The target was diadenosine tetraphosphate hydrolase from Archaea, possibly a single domain of it: MDNCLFCGIVEERIPAYKIYEDNKHIAILDIYPAVRGQSLVLPKKHHGSYVFEMKEDDYVALMVASRNVAKLTDDKLRSLRTCMVMEGMEVNHAHIKLYPIYEVLTNIASGTIDLNKYPGHINTKHGERMSESELEKVLVKFK

The starting antibody Fv, with heavy (HC) and light (LC) chains each numbered sequentially, was: VH: DVQLQQSGAELVRPGASVKLSCKASGYTLTNVFLHWVKQTPVHGLEWIGAILPEPGFTAYSQKFKGKATKTADKSSSTAYMELRSLTSEDSAVYYCTIPESDGDDEDYWGQGTLVTVSS VL: DIVMTQSPKSMSMSVGERVTLSCKASENVKDSLSWYQQKPEQSPKLLIYGASNRYTGVPDRFTGSGSATDFTLTLSSVQAEDLADYYCGQDLKWPYTFGAGTKLELK

Predicted starting complex, target first:
């Protein structure tokens, strides 16, 4: 698709910070991250952004790729876990947003949650643009 | 050029098991679903299930759960399907296929394996 | 399971005639509908994918149309080599399901 941002990234016409690739998918760092290491997992082929209407082969493959990227992210960035969100409201190309979550406990024995670190939800509003040097620092962790 | 090459015809007794193979030459069986389809004159084409060889995921039609087991060997690009507790209703031609996906030029079918279950 | 209903079950035609085959899905499959040709002793061969797109090498006398639940395959001018069974199949959801087929014969 000529007018699709993500197709442009897949075809390398638009630069991106790629952290994962398989036969059918790539994952890239979000350049307006709400959390450090926030990423997007997307199929190389153009699909509409409402992932739940994808053909089942494509949907399952995307979910498996997303799980692989989430595990890779937790390993490389030392996150506690990674949250997964599908929105698709801005770019009409299927993608899964991944949000690494870091420490949320303030007391190991009681399991008490620090509400300043995790207020009970994921905020998917865009963060500030991250500098190229900061993005490279994150990218290096995946190499 | 890509080909799916299936194992040869099988003549087996009721109650036995058979393991069919499907080798992809010129194609890497990773991150793509390979499907198995049964064909009989009575029921036509029936989807058995699919396998995603890496990282490994399988799905089965409800009709074939317990009948069919699918595996794959990534290093040899070979998918396998075992059919167990064979009856005459399992006599069919079995195909492996990698179906076309949204304008990809990759729609491949194996040549089929005839399984005949005779008492 | 999505039921695919094909009609007619068979037809006899003369070379050069226009042929229309029908395929109806029991629920909306959007454009995730393929048409296959199968000749005796051969595996199915893809003709049309995404309801209306010709697969590589398929002659332009084959035209797919329709969406959602009602689909047709049209041969504008039947040739002798078109004698085969024709199947539709949906690939939107598992289990993939196929019609019972239409047998095309020359009289």
């Amino acid at each position: 698709m000529d007018n699709c941002l993500f197709c442009g990234i897949v075809e390398e016409r638009i630069p991106a910070y790629k952290i994962y690739e398989d036969n059918k998918h790539i994952a890239i760092l979000d350049i307006y991250p709400a959390v450090r290491g926030q990423s997007l997992v997307l199929p190389k082929k153009h699909h509409g952004s409402y992932v739940f209407e994808m053909k089942e082969d494509d949907y399952v493959a995307l979910m498996v790729a997303s799980r692989n990227v989430a595990k890779l992210t937790d390993d490389k960035l030392r996150s506690l876990r990674t949250c997964m969100v599908m929105e698709g409201m801005e770019v009409n190309h299927a993608h899964i947003k991944l949000y690494p979550i870091y420490e949320v406990l303030t007391n190991i024995a009681s399991g008490t949650i620090d509400l300043n670190k995790y207020p009970g939800h994921i905020n998917t509003k865009h963060g500030e643009r991250m500098s190229e040097s900061e993005l490279e620092k994150v990218l290096v962790k995946f190499k | 050029d890509v080909q799916l090459q299936q194992s040869g015809a099988e003549l087996v007794r009721p109650g036995a098991s058979v393991k069919l193979s499907c080798k992809a030459s010129g194609y890497t069986l990773t991150n793509v679903f390979l499907h198995w389809v049964k064909q009989t004159p009575v029921h036509g084409l029936e989807w058995i299930g699919a396998i995603l060889p890496e990282p490994g995921f399988t799905a089965y039609s409800q009709k074939f759960k317990g009948k069919a087991t699918k595996t794959a060997d990534k290093s040899s690009s070979t998918a396998y399907m075992e059919l167990r507790s064979l009856t005459s209703e399992d006599s069919a031609v079995y195909y492996c296929t990698i179906p076309e996906s949204d304008g990809d030029d990759e729609d491949y079918w194996g040549q089929g394996t005839l399984v005949t279950v005779s008492s | 399971d999505i039921v695919m209903t094909q009609s007619p079950k068979s037809m006899s035609m003369s070379v050069g005639e226009r042929v229309t085959l029908s395929c109806k899905a029991s629920e909306n499959v959007k454009d995730s509908l393929s048409w296959y040709q199968q000749k005796p002793e051969q595996s199915p061969k893809l003709l049309i994918y995404g309801a209306s797109n010709r697969y590589t090498g398929v002659p332009d006398r084959f035209t797919g149309s329709g969406s959602a639940t009602d689909f047709t395959l049209t041969l504008s001018s039947v040739q002798a080599e078109d004698l085969a069974d024709y199947y539709c199949g949906q690939d939107l959801k598992w289990p993939y399901t196929f019609g019972a087929g239409t047998k095309l014969e020359l009289k």

All structures and outcomes here were computed by a prediction model, and none was measured in an experiment.

## Design 1

The first mutations were HC F57L + HC D102T + LC L92P + LC Y96R. On the target, HC Phe57 had rested against Val60, HC Asp102 had paired with Lys55, LC Leu92 had touched Lys55 and bonded backbone to backbone with Glu56, and LC Tyr96 had hydrogen-bonded to Asp57.

The set was predicted to be strongly deleterious and was dropped. The model could not place the antibody reliably. Proline lacks a backbone NH, so it may have disrupted the link to target Glu56.

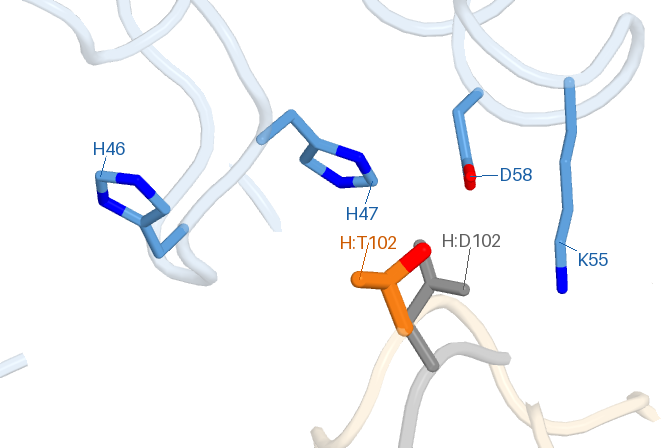
HC D102T is shown near target His46, His47, Lys55 and Asp58, with the old side chain gray, the new one orange and target residues blue. Dashes in these pictures mark polar contacts in a single prediction; the text counts only contacts that most of the models share.

## Design 2

Next came HC T28D + HC T30S + HC P99R + LC Y96F. HC Thr28 had grazed target Asn23, HC Thr30 had hydrogen-bonded to it, HC Pro99 had lacked a stable partner, and LC Tyr96 had bonded to target Asp57.

Superior by the score, this became the working design. HC Asp28 lay against target Asn23 and bonded to it through its own backbone, while HC Ser30 bonded to that asparagine's backbone. LC Phe96 packed against target Asp57, and HC Arg99 found no lasting contact. HC Val32 also reached target Asn23, so a closer fit there may explain the gain, although no mutation was isolated.

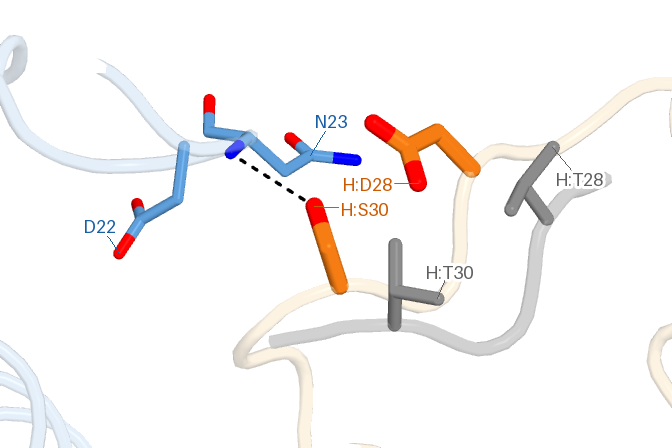
HC T30S + HC T28D are shown beside target Asp22 and Asn23.

## Design 3

HC D28S + HC S30G + LC D91L + LC L92F changed two HC partners of target Asn23, the LC Asp91 salt bridge to target Lys55, and LC Leu92 beside target Lys55 and Glu56.

By the model, this design was far less likely to bind. No trustworthy complex emerged, but swapping a lysine's acidic partner for a hydrophobic residue plausibly contributed.

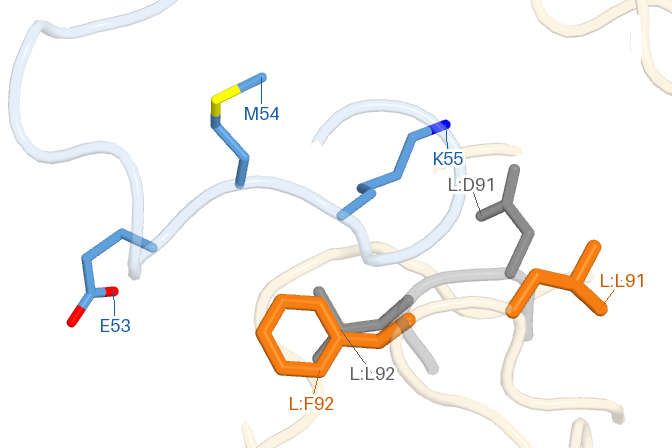
LC L92F + LC D91L are shown with target Glu53, Met54 and Lys55.

## Design 4

This design carried HC S30H + HC H35R + LC S32F + LC D91E. HC Ser30 and His35 had hydrogen-bonded to target Asn23 and Asp57, respectively. LC Ser32 had brushed target Lys55, the salt-bridge partner of LC Asp91.

The combination was predicted to be very harmful, and its binding geometry was uncertain. Every replacement was larger, so crowding was a possible cause.

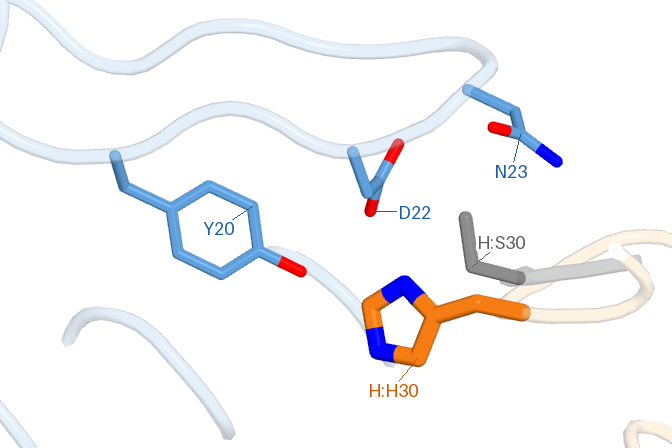
HC S30H is shown near target Tyr20, Asp22 and Asn23.

## Design 5

The mutations were HC L52F + HC S101P + LC S32T + LC L92K. HC Leu52 had touched target Val64, HC Ser101 had hydrogen-bonded to target Lys55 and Asp58, and both LC residues had bordered that lysine.

The result was far inferior by the score, with no dependable placement. Proline could not have reproduced serine's hydrogen bonding, and the added lysine may have repelled target Lys55.

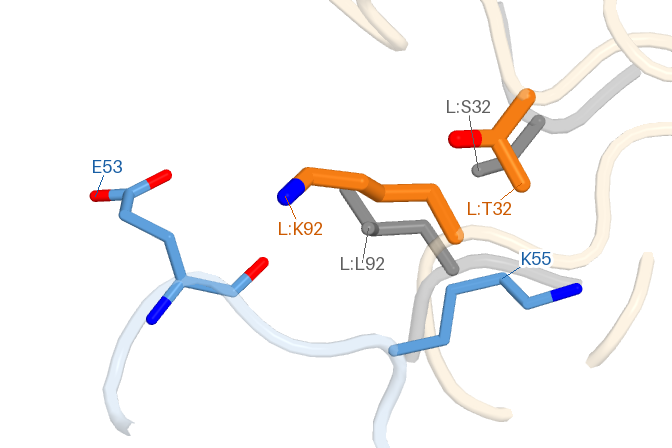
LC L92K + LC S32T are shown beside target Glu53 and Lys55.

## Design 6

HC D28L + HC L52V + HC S101G + HC D102E followed. In order, the old residues had contacted target Asn23, packed against target Val64, bonded to target Lys55 and Asp58, and skimmed target Lys45 and His47.

These changes were predicted to be deleterious. The modelled complex was too uncertain to show why, though the smaller residues at HC 52 and 101 may have given up useful contacts.

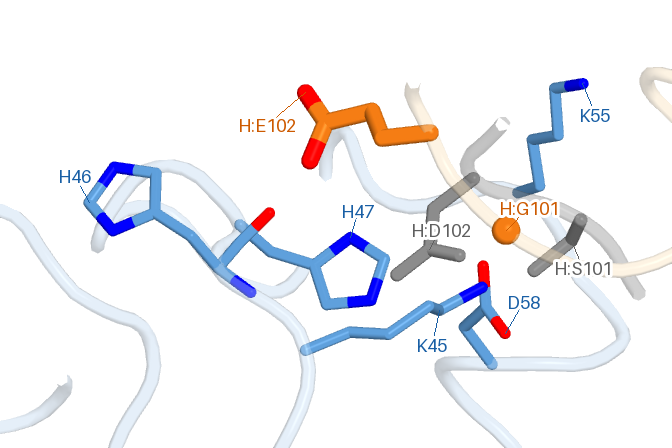
HC D102E + HC S101G are shown with target Lys45, His46, His47, Lys55 and Asp58.

## Design 7

Here the set was HC F33T + HC S101D + HC D102G + LC S32G. HC Phe33 had covered target Asp57 and Val60, and HC Ser101 had bonded to target Lys55 and Asp58. The other two had made only glancing contacts.

The model rated this design less likely to bind. HC Thr33 scarcely reached target Asp57, and HC Asp101 paired with target Lys55 but sat near the similarly charged target Asp58. HC residues 30 to 32 also lost contacts, suggesting that the ring at HC 33 had helped seat their loop.

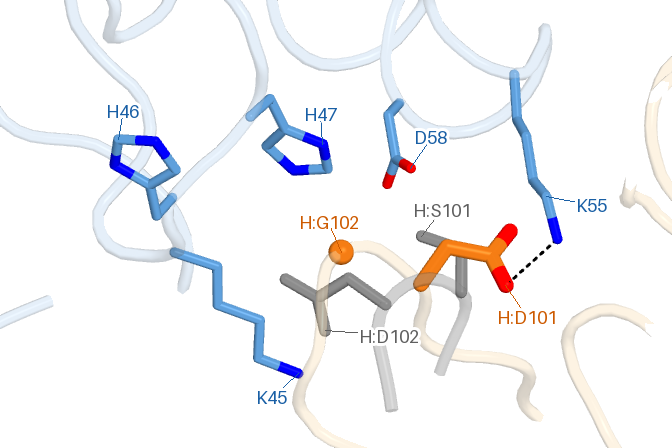
HC S101D + HC D102G are shown near target Lys45, His46, His47, Lys55 and Asp58.

## Design 8

HC S30P + HC F33Y + LC K30Q + LC L92V altered both chains. On the target, HC Ser30 had engaged Asn23, HC Phe33 had covered Asp57 and Val60, LC Lys30 had salt-bridged Glu53, and LC Leu92 had met Lys55 and Glu56.

Predicted to be severely harmful, the set gave no reliable arrangement. Losing the LC charge or stiffening the HC loop with proline could have contributed.

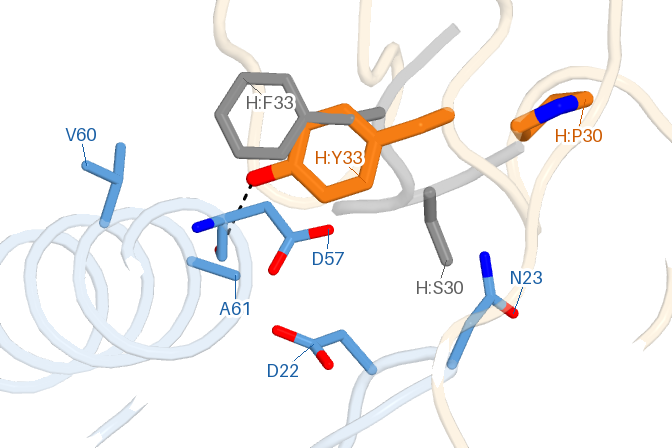
HC F33Y + HC S30P are shown with target Asp22, Asn23, Asp57, Val60 and Ala61.

## Design 9

HC N31G was tried alone. The asparagine had hydrogen-bonded to target Asp22, His25 and the backbone of Ala61.

The mutation was predicted to be highly beneficial and entered the working design. Glycine hardly touched the target, but its neighbors gained: HC Tyr27 bonded to target Asn23, HC Ser30 added a backbone-to-backbone bond there, and HC Phe33 reached target Ala61. Removing the side chain probably let the loop settle more closely. A residue with several hydrogen bonds can still hold its neighbors back.

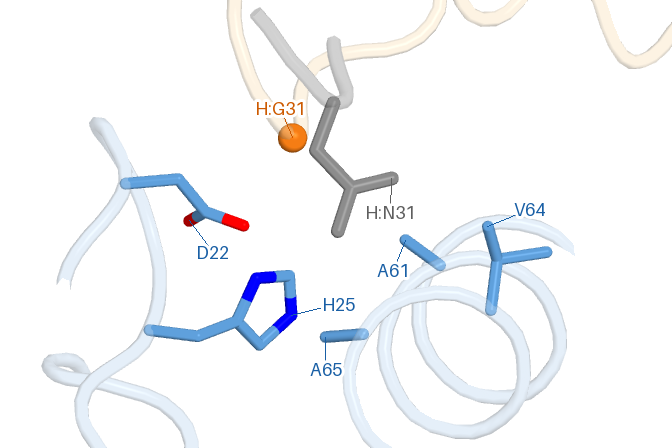
HC N31G is shown among target Asp22, His25, Ala61, Val64 and Ala65.

## Design 10

The next set was HC S30I + HC L52S + HC G103H + LC W94Y. On the target, HC Ser30 had engaged Asp22 and Asn23, HC Leu52 had touched Val64, HC Gly103 had grazed Lys45, and LC Trp94 had spanned Glu56, Asp57 and Val60.

By the score, it was greatly inferior. The antibody shifted, and none of the new HC residues held a contact. LC Tyr94 kept the hydrogen bonds but missed target Val60. HC Tyr27 and Asp28 lost their bonds to target Asn23, so both loop anchoring and hydrophobic packing probably suffered.

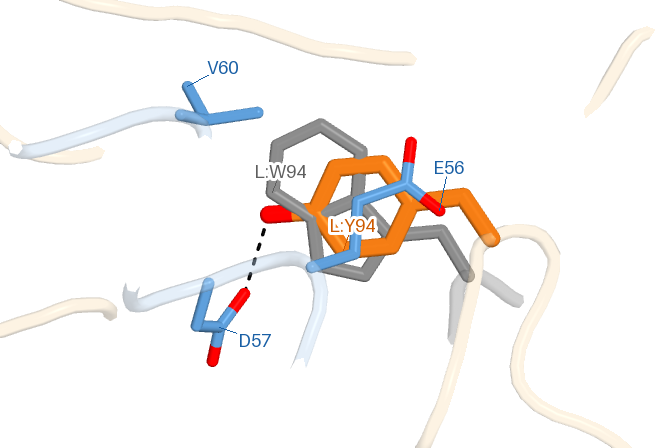
LC W94Y is shown against target Glu56, Asp57 and Val60.

## Design 11

HC G103Y replaced a glycine that had only skimmed target Lys45.

It was predicted to be harmful. The tyrosine found no stable partner, while HC Arg99 lost the salt bridges to target Asp57 and Asp58 that it had by then acquired. Glycine may have allowed a loop shape that positioned this arginine.

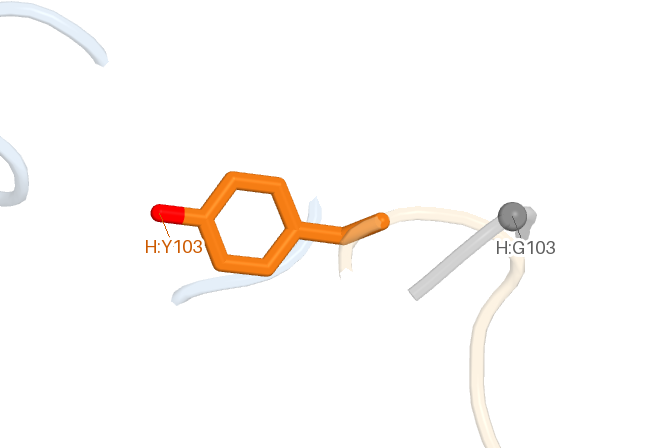
HC G103Y is shown with no target residue close enough to draw.

## Design 12

This design combined HC F33H + HC L52M + HC F57D + HC S101D. The three hydrophobic residues had together covered target Asp57, Val60, Ala61 and Val64, while the serine had bonded to target Asp58.

More likely to bind by the model, it became the working design. HC His33 kept the ring's packing and added hydrogen bonds to target Asp57. HC Met52 spanned target Ala61 and Val64, and HC Asp57 formed a salt bridge with target Arg67. HC Asp101 touched target Lys45 and bonded to target His47, although it lay near acidic target Asp58. Adding polar partners while retaining packing probably helped, but individual contributions were unresolved.

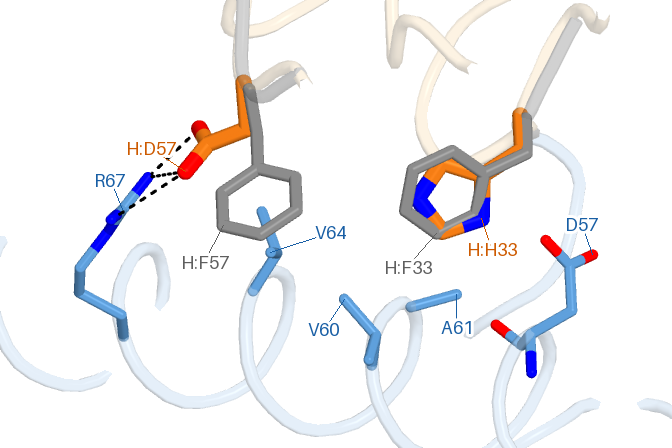
HC F33H + HC F57D are shown along target Asp57, Val60, Ala61, Val64 and Arg67.

## Design 13

Then came HC Y27H + HC G31S + HC D101E + LC L92V. On the target, HC Tyr27 had bonded to Asn23 and Lys24, HC Gly31 had lain near Asp22, HC Asp101 had met Lys45 and His47, and LC Leu92 had engaged Lys55 and Glu56.

The prediction was strongly deleterious. HC Ser31 bonded to target Asp22 and HC Glu101 paired with target Lys55, yet HC Ser30 lost its backbone-to-backbone bond, HC residues 27 and 32 lost target Lys24, and LC Val92 no longer packed against target Lys55. Restoring a side chain at HC 31 may have undone the loop's close fit.

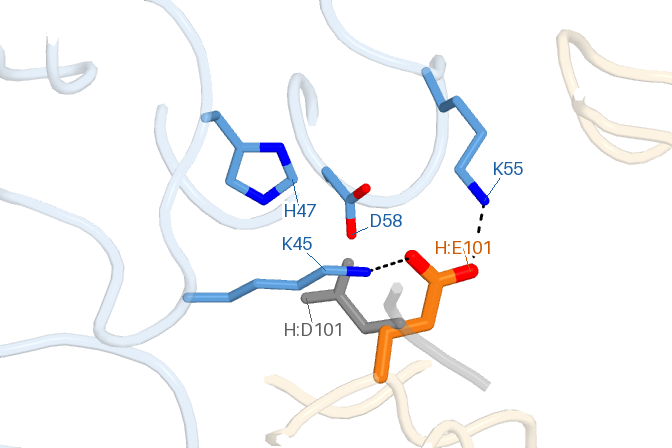
HC D101E is shown with target Lys45, His47, Lys55 and Asp58.

## Design 14

HC D104E lengthened an acid that had salt-bridged target Lys24.

The change was predicted to be neutral and was not kept. The glutamate paired with target Lys45 instead, and HC Asp101 lost its bond to target His47. Gains and losses apparently balanced.

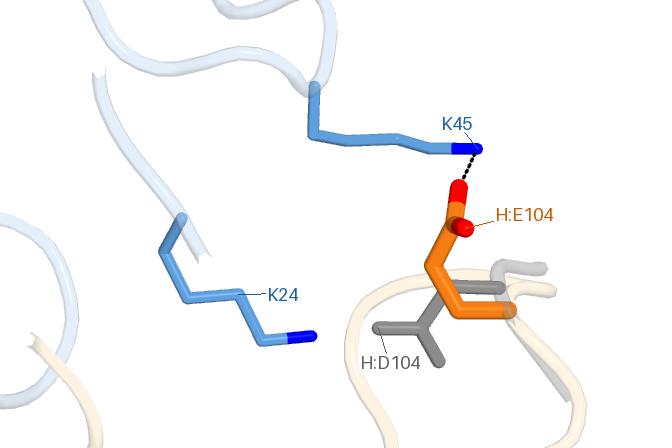
HC D104E is shown with target Lys24 and Lys45.

## Design 15

The mutations were HC D57Y + HC D101Q + LC W94Y + LC F96K. HC Asp57 had paired with target Arg67, and HC Asp101 had met target Lys45 and His47. Both LC rings had lain against target Asp57, with the tryptophan also covering target Glu56 and Val60.

Binding was much less likely, by the model. LC Lys96 gained a salt bridge to target Asp57, but HC His33 lost its bonds there. HC Tyr57 traded target Arg67 for Val60, which LC Tyr94 no longer covered, and HC Gln101 made only faint contacts. One new charge pair apparently could not offset these losses.

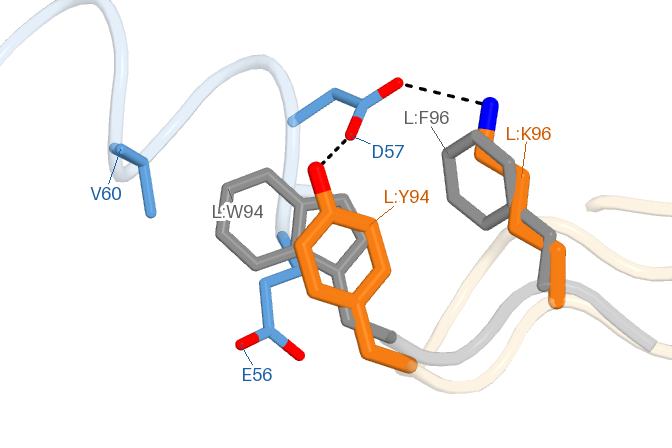
LC W94Y + LC F96K are shown beside target Glu56, Asp57 and Val60.

## Design 16

This design introduced HC V32T + HC P55W + HC G103F + LC W94F. On the target, HC Val32 had touched Asn23 and Lys24, HC Pro55 had met Val64, HC Gly103 had brushed Lys45, and LC Trp94 had covered Glu56, Asp57 and Val60.

The set was predicted to be very harmful. HC Trp55 reached target Arg67 and HC Phe103 reached target Lys44, but HC Thr32 lost target Asn23 and LC Phe94 missed target Val60. Hydrogen bonds to target Asp57 disappeared from LC 94, HC His33 and HC His35, probably outweighing the added packing.

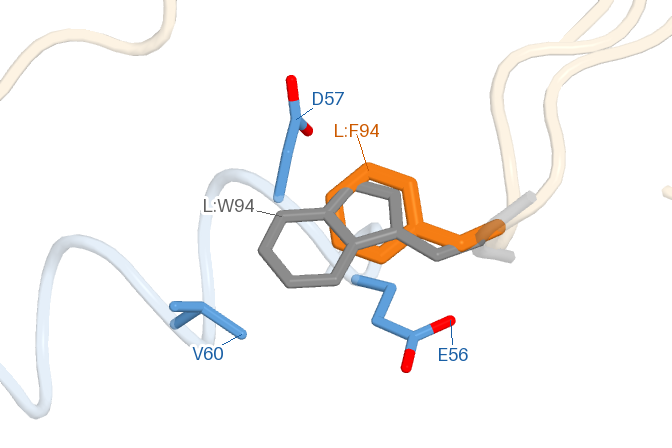
LC W94F is shown against target Glu56, Asp57 and Val60.

## What the predictions favored

Design 12 was the best overall, far superior to the start by the score, with a confidently modelled interface. It carried HC T28D + T30S + N31G + F33H + L52M + F57D + P99R + S101D, together with LC Y96F.

Its sequence was: VH: DVQLQQSGAELVRPGASVKLSCKASGYDLSGVHLHWVKQTPVHGLEWIGAIMPEPGDTAYSQKFKGKATKTADKSSSTAYMELRSLTSEDSAVYYCTIREDDGDDEDYWGQGTLVTVSS VL: DIVMTQSPKSMSMSVGERVTLSCKASENVKDSLSWYQQKPEQSPKLLIYGASNRYTGVPDRFTGSGSATDFTLTLSSVQAEDLADYYCGQDLKWPFTFGAGTKLELK

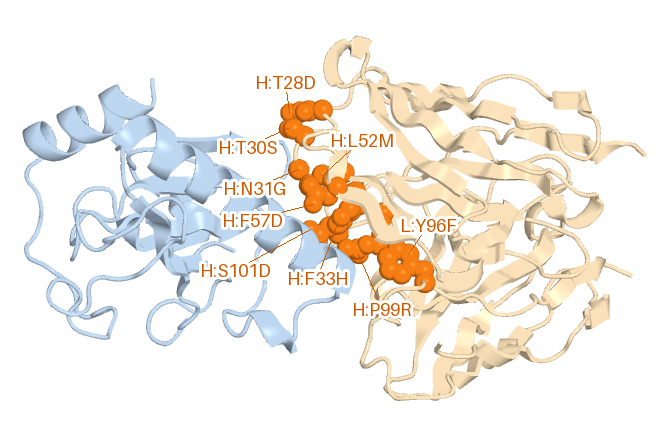
The final complex is shown with the target pale blue, the binder pale orange and side chains that differ from the start as orange spheres.

The predictions favored a closely fitted loop at target Asp22 to Lys24, using HC Tyr27, Asp28, Ser30 and Val32. Glycine at HC 31 was the only improvement isolated. Around target Asp57, they favored hydrogen-bonding rings at HC His33, HC His35 and LC Trp94, supported by positive HC Arg99 and nonpolar LC Phe96. HC Met52 and Pro55 supplied hydrophobic cover for target Val64, while LC Leu92 rested against target Lys55.

Acids suited the target's basic residues: HC Asp57 met Arg67, HC Asp102 and LC Asp91 met Lys55, and HC Asp104 and Glu106 met Lys24. Glutamate served about equally well at HC 104.

The predictions argued against bulk at HC 103. They also disfavored restoring a side chain at HC 31, removing the ring at HC 33, or replacing LC Asp91, Leu92 or Trp94, although those changes came only in combinations. Above all, they favored keeping the networks around target Asn23 and Asp57 intact over adding contacts at their expense.